User: The target is ornithine carbamoyltransferase: MKRDLISIKDLKLEEIEHIFNLTSELKAKVKDFGRSLSGRSLGLIFLKPSLRTRVSFEVGMSHLGGHTVSLTPEETKFGTREAVKDFGSVLSRYLDALVVRTFSHSELEELAGSSDIPVINGLTDLLHPCQALSDLYTIREKKGSLGGINLAFIGDGNNVAHSLLYGCAKLGVNLTVATPGKHKPKEQIFAEALELAKASGAKIVLSDDPSAAAGGADIIYTDVWTSMGQEAQCKKRTRDFQGFQVNQKLVSLAKPDCLVMHCLPAHRGEEITDEVIDGPNSIVFDQAENRMHLQKAILLFLLGGD

The starting design is a 72-residue minibinder: MIRLYGAYDDLEDAVRAFFRAYDELEDYDGPLYIALYYDEDDGRYYVYYSYSDKDEFDRAFGGQEPLFEFER

Co-folded model of the target and the binder:
């Protein structure tokens, strides 16, 4: 039976730990992985463009000896939602896995349901599992452990926040999500994360006060206030997020060894200042590099190459 | 003063109630704390709020940690 990666909530704890161990092995080059997926082909379906996701999957697959095929919206014009079943079935005959970036999460789920090959959620409006897994791997790498780490997410209650809620709940990371009231994460995501947190003991907190959230934090994490597809809301969101900028004052409230994360690209001067993102607490480029390493581990996990 | 918002038989209903309380109370311009507790004695979930802080709840609940909380 094929395995997908749609949400972190669907991964068992031991599967996450296996992916993290593979990530470390790939990063350290403990052996030659260059033929692990030889002869395998990965399809890339990006309705939402992303340089980082595309390059990291393309280069990552190449490192494993495989090949990528980019499928544009133009090339899939007969693949409207009424054709999704046939589209998934045909691609399953040609390719070994798909990475999909789209707006609608239910559309991604429909494609996965009609595909006989693994489908990887490259991003939906609801979730960004590859990003959040890579982020949690990076925290573990830099801090030495995850259990009991205090992570403050300060910004928009978006798809990254949703995936961090699942990941932190499973891995025992204490997460405070500080958002303006109009921009909080979805209720259903909190309900599911809280259920998962029963087993791990993770503490999950909602706040509308960035200073309270930053206080005592091991990690401060932020993201853009206006995501792709929300451009018409930009001025309103800028007003709603007054006080939510990650600046040096805010970072100074955290632990002395606090690290700053941002999934990039950053809107410098909005959610994060130049001083902070370029500063000594920032690990944004290590974070970005680990996207590729962890995504290679995901490919090995789903395609059985390890 | 700690006020009961409601009591619920399952977590999903309690979380929904927590967010309903948050939406009703968020415009209050002052301290606000909302907490969701599980009571092992009756197996139910309780949502409380106060126009104060976590310290009031820690004193009232003997330091029992809530399952979920909002802090301002």
């Amino acid at each position: 039976m094929k395995r997908d990666l749609i949400s972190i909530k669907d991964l068992k704890l031991e599967e996450i730990e296996h992916i993290f161990n593979l990530t470390s092995e790939l990063k350290a080059k403990v052996k030659d992985f260059g033929r692990s997926l030889s002869g395998r082909s990965l399809g890339l379906i990006f309705l939402k463009p992303s340089l980082r996701t595309r390059v990291s999957f393309e280069v990552g697959m190449s490192h494993l000896g495989g090949h990528t095929v980019s499928l544009t919206p133009e090339e899939t014009k007969f693949g409207t939602r009424e054709a999704v079943k046939d589209f998934g079935s045909v691609l399953s005959r040609y390719l070994d896995a798909l990475v999909v970036r789209t707006f609608s999460h239910s559309e991604l789920e429909e494609l996965a349901g009609s595909s006989d090959i693994p489908v990887i959620n490259g991003l939906t409006d609801l979730l960004h599992p590859c990003q959040a897994l890579s982020d949690l791997y990076t925290i573990r790498e830099k801090k030495g452990s995850l259990g009991g780490i205090n992570l403050a997410f300060i910004g928009d209650g978006n798809n990254v926040a949703h995936s961090l809620l699942y990941g932190c709940a499973k891995l025992g990371v204490n997460l405070t999500v500080a958002t303006p009231g109009k921009h909080k994460p979805k209720e259903q995501i909190f309900a599911e994360a809280l259920e998962l947190a029963k087993a791990s003991g993770a503490k999950i907190v909602l706040s509308d006060d960035p200073s309270a959230a930053a206080g005592g934090a091991d990690i401060i994490y932020t993201d853009v206030w206006t995501s792709m597809g929300q451009e018409a809301q930009c001025k309103k969101r800028t007003r709603d997020f007054q006080g939510f900028q990650v600046n040096q004052k805010l970072v100074s409230l955290a632990k002395p060894d606090c690290l700053v994360m941002h999934c990039l690209p950053a809107h410098r001067g909005e959610e994060i200042t130049d001083e902070v993102i370029d500063g000594p607490n920032s690990i944004v480029f290590d974070q970005a590099e680990n996207r590729m390493h962890l995504q290679k581990a995901i490919l090995l996990f789903l395609l059985g190459g390890d | 003063m700690i006020r009961l918002y409601g009591a619920y038989d399952d977590l999903e209903d309690a979380v929904r109630a927590f967010f309903r309380a948050y939406d009703e109370l968020e415009d209050y311009d002052g301290p606000l704390y909302i907490a969701l507790y599980y009571d092992e004695d009756d197996g139910r979930y309780y949502v409380y709020y106060s126009y104060s802080d976590k310290d009031e709840f820690d004193r009232a609940f003997g330091g029992q940690e809530p399952l979920f909380e909002f802090e301002r």

Where do they meet?

Reply: The site combines a target helix, including E187, F190, A191 and L194, with the strand from K203 to S207 and nearby loops. The binder's first helix lies against it through L11, V15, F19 and Y22, while its fourth strand pairs with the backbone of target L206. All structures and binding effects here are computed predictions, not measurements.

User: What does F68Y+F70E do?

Reply: This variant is predicted to bind far worse than the start, and the model cannot place it reliably. Binder F68 normally sits against target F190, L194, I204 and L206, and binder F70 against L206, S207 and D208. A hydroxyl in that oily patch or a carboxylate beside D208 could each be costly.

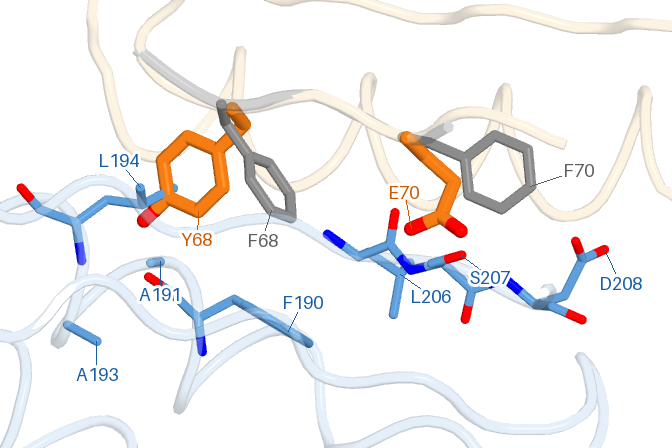
F68Y+F70E overlaid on the earlier pose near target F190, L194, L206 and D208, with old side chains gray, new ones orange and target residues blue. Dashes in these pictures mark polar contacts in a single prediction; the discussion ignores those that don't recur across predictions.

User: And V15Y+F70N?

Reply: It is much less likely to bind, by the model, and has no dependable pose. Tyrosine may be too bulky where binder V15 meets target A191, while asparagine gives up the F70 ring against target L206. Their effects cannot be separated.

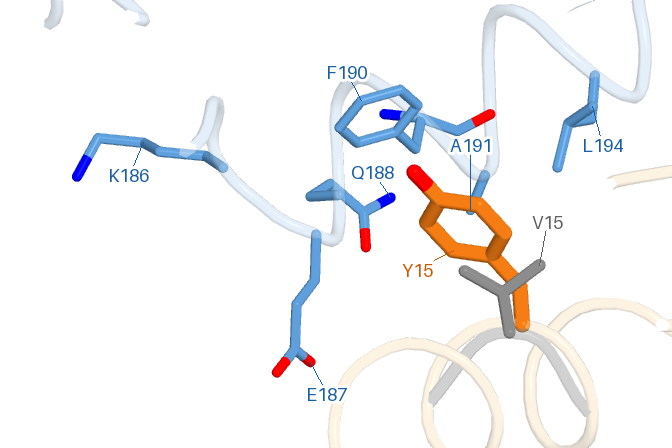
V15Y overlaid on the earlier pose near target E187, F190 and A191.

User: What about F68W alone?

Reply: Predicted affinity is far lower, and the binding arrangement becomes uncertain. Tryptophan is still aromatic, so the likely problem is fitting its larger ring among target F190, L194, I204 and L206.

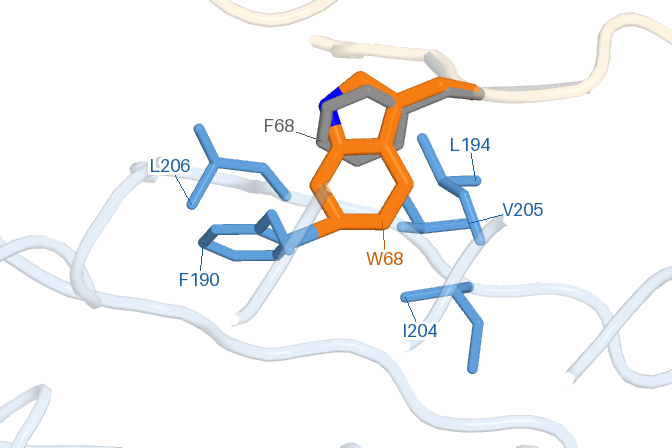
F68W with target F190, L194, I204 and L206.

User: How does L11M+Y22K fare?

Reply: The pair is computed to be strongly unfavorable, leaving no trustworthy pose. In the start, binder L11 rests on target L194 and E195, and binder Y22 on G181, K184 and L206. Methionine is more flexible than leucine, and lysine would put a positive charge near K184. Either could matter.

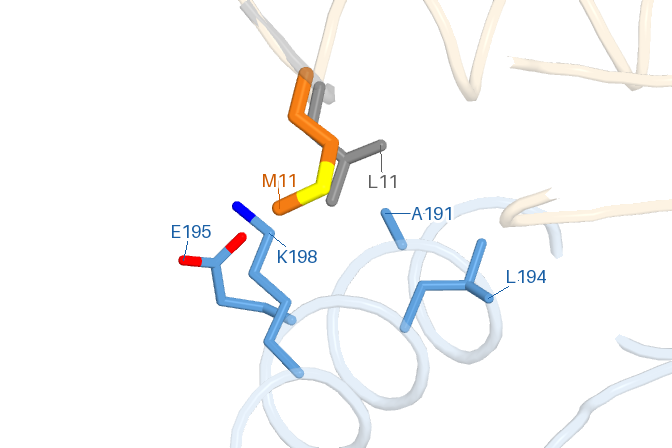
L11M overlaid on the earlier pose near target A191, L194, E195 and K198.

User: What happens with E12N+D23A+E69Y?

Reply: It is predicted to bind much worse, and its placement is unresolved. Binder E12 has no lasting target contact, but D23 and E69 form salt bridges with target K184 and K203, respectively. Losing those charge pairs is a plausible cause.

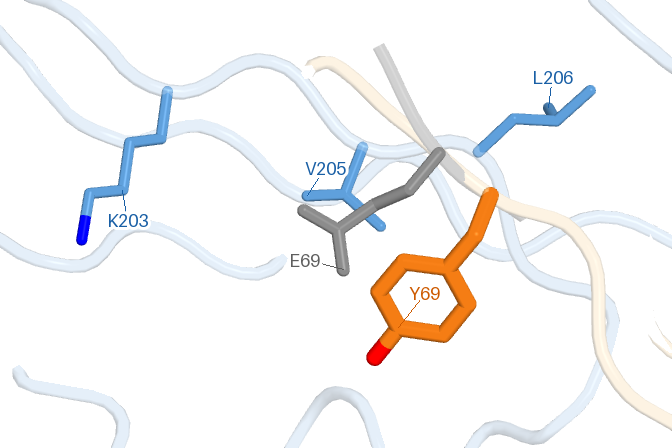
E69Y with target K203, V205 and L206.

User: What about R3Y?

Reply: Predicted affinity is higher, so this becomes the running best. Position 3, in the binder's first strand, makes no steady target contact as either arginine or tyrosine, so the contacts do not explain the gain.

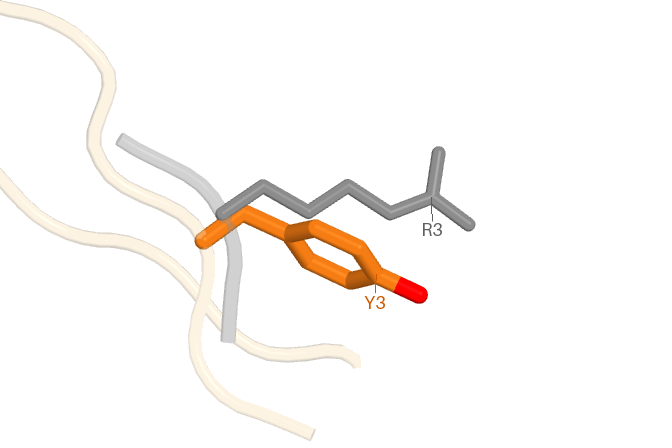
R3Y, with no target residue close enough to draw.

User: With R3Y in place, what does F68L do?

Reply: It is predicted to bind worse than the running best. Leucine still touches target F190, L194 and I204 but no longer reaches L206. Elsewhere, binder V15 gains contact with target E187, and binder E71 loses its packing against V205. The smaller side chain seems to fill the patch incompletely, so F68 stays.

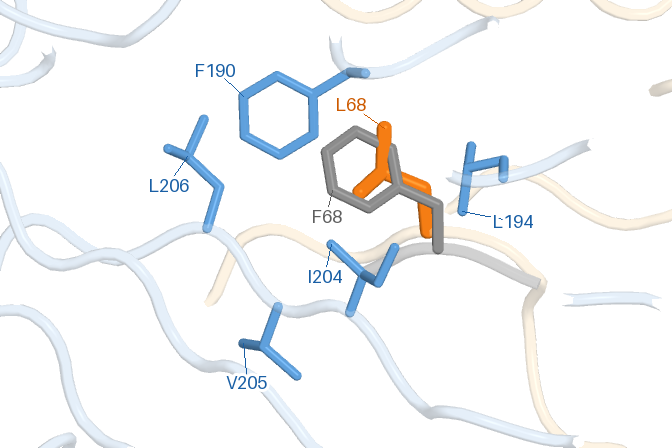
F68L with target F190, L194, I204 and L206.

User: And F68L+F70R?

Reply: This is far less likely to bind than the running best, by the model, which finds no convincing pose. F68L alone keeps one, suggesting that F70R adds harm. Arginine could in principle pair with target D208, but apparently cannot replace a ring lying against L206.

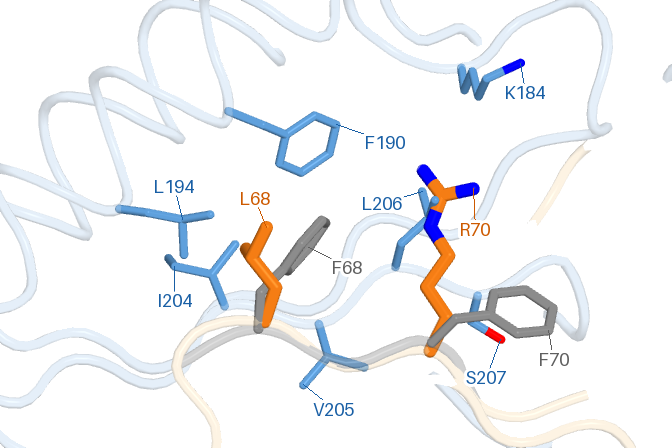
F68L+F70R overlaid on the earlier pose near target F190, L194, L206 and S207.

User: How about L11E+E65W+F68E?

Reply: Predicted affinity is much lower, with no reliable placement. Binder L11 and F68 both cover target L194, and glutamates would bring charge onto that hydrophobic surface, probably at a cost. Binder E65 only grazes target K203 in the running best, and the tryptophan's share is unknown.

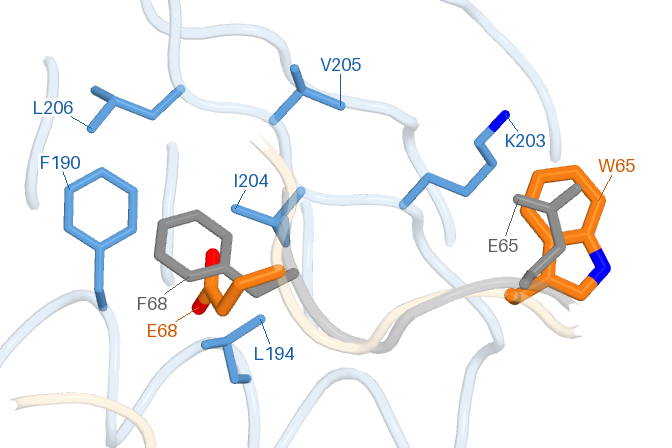
F68E and E65W overlaid on the earlier pose near target F190, L194, K203 and I204.

User: What comes of I2V+Q64E+E71I?

Reply: The combination is computed to be favorable and becomes the running best, retaining R3Y. Binder I71 keeps the glutamate's packing on target V205 and its backbone hydrogen bonds to L206 and S207, and adds contact with A212. Binder F68 now touches V205 too. Isoleucine suits strands and nonpolar neighbors, so it may be responsible, but it is not isolated from the two loop substitutions, which make no steady target contact.

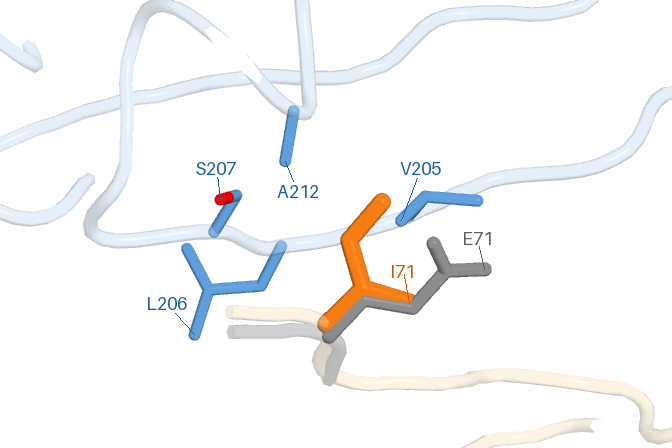
E71I with target V205, L206, S207 and A212.

User: What does F19W do on that background?

Reply: It is predicted to bind far worse, and no clear pose emerges. Binder F19 fits among target K184, E187, F190 and L206, a space that probably cannot accommodate the larger ring.

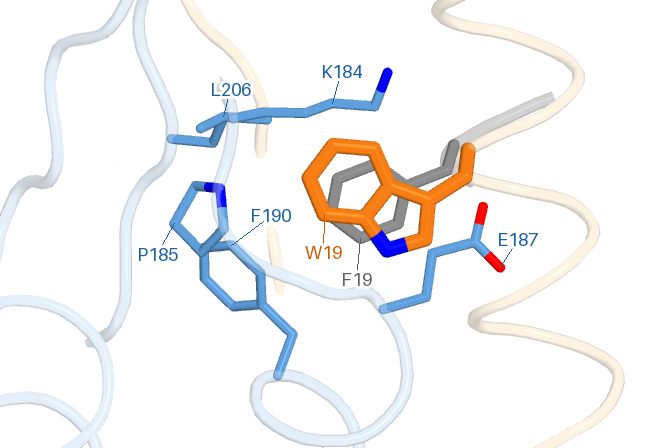
F19W with target K184, E187, F190 and L206.

User: And E65A+E69F+R72K?

Reply: By the model, this variant is much less likely to bind, and its position is uncertain. In the running best, binder E65 forms a salt bridge with target K203, E69 lies against V205 while pairing with the L206 backbone, and R72 bridges to D208. Alanine removes a charge, phenylalanine adds bulk, and lysine changes the geometry of a charge pair. Any might contribute.

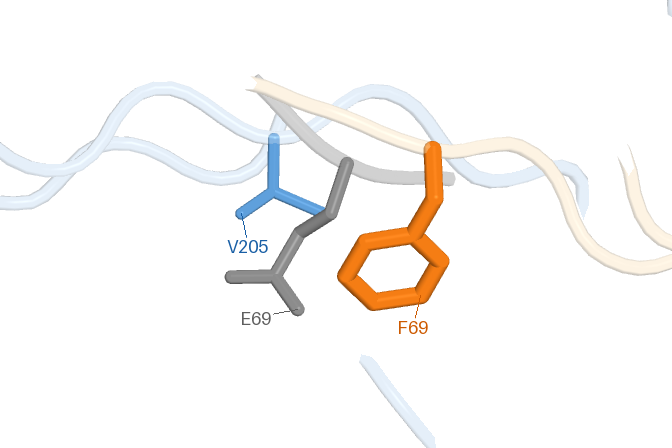
E69F with target V205.

User: What about F68L+I71K?

Reply: It is computed to be strongly unfavorable. Binder L68 misses target V205 and L206, while K71 keeps V205 and the backbone hydrogen bonds but loses A212. Binder Y45 also loses its hydrogen bond to target K198, though Y22 gains one to D208. The drop exceeds that of F68L alone on the earlier background, hinting that lysine suits position 71 poorly.

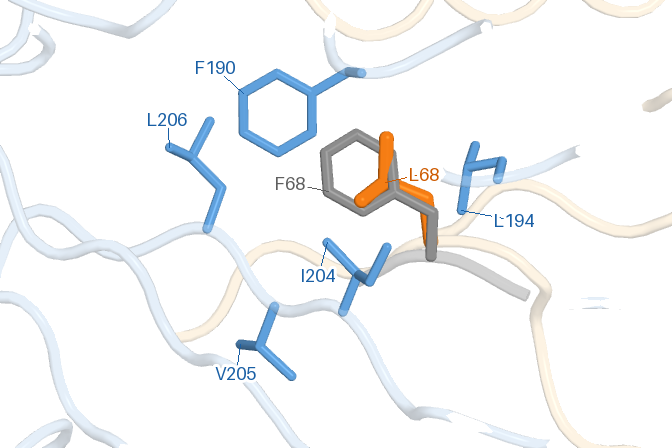
F68L with target F190, L194, I204, V205 and L206.

User: How does A21L+L67D fare?

Reply: It is predicted to bind better and becomes the running best. Binder position 21 has no steady target contact either way. Binder L67 brushes target L194 and I204, and D67 brushes only L194. Binder Y22 regains the packing on target L206 seen in the start, but the contacts do not clearly explain the gain.

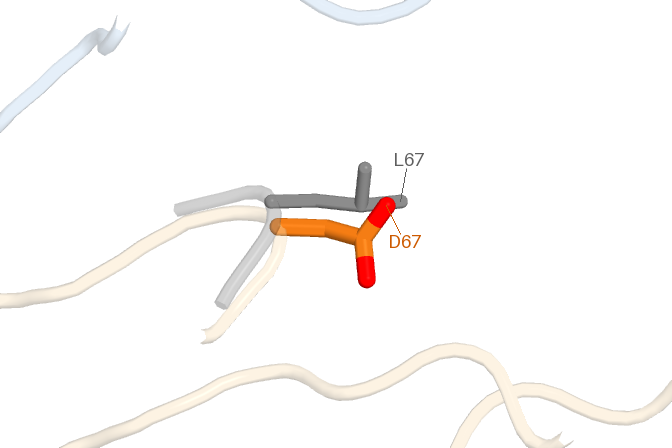
L67D, with no target residue close enough to draw.

User: Which design is best overall?

Reply: The one carrying I2V+R3Y+A21L+Q64E+L67D+E71I, which is predicted to bind far better than the start, with a confidently modelled interface.

Its sequence is: MVYLYGAYDDLEDAVRAFFRLYDELEDYDGPLYIALYYDEDDGRYYVYYSYSDKDEFDRAFGGEEPDFEFIR

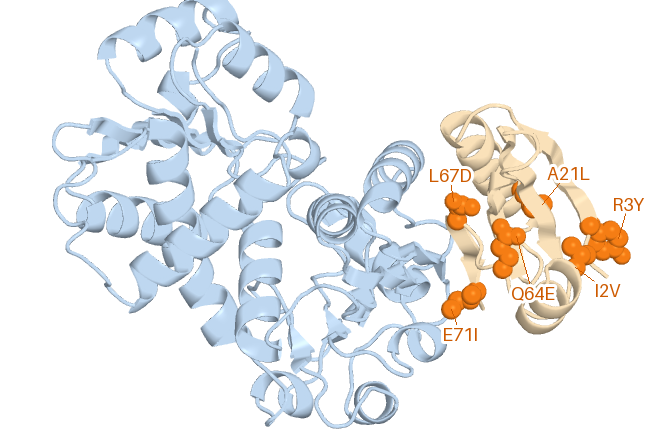
The final complex, with the target pale blue, the binder pale orange and side chains that differ from the start as orange spheres.

User: What does this target want from a binder?

Reply: The predictions favor phenylalanines at binder positions 19, 68 and 70, covering the hydrophobic surface around target F190, L194 and L206. Size appears important: tryptophan is disfavored at 19 and 68, as is leucine at 68. Binder positions 69 and 71 pair with the L206 backbone, and the best design has a nonpolar isoleucine at 71 against target V205 and A212.

That design also keeps binder L11, V15 and Y22 packed against the target, Y45 hydrogen-bonded to K198, and salt bridges from D23 to K184, E65 to K203 and R72 to D208. None of these is changed alone, so their individual importance is less certain. The predictions favor avoiding extra bulk or charge in the hydrophobic center and keeping the charge pairs around its edge.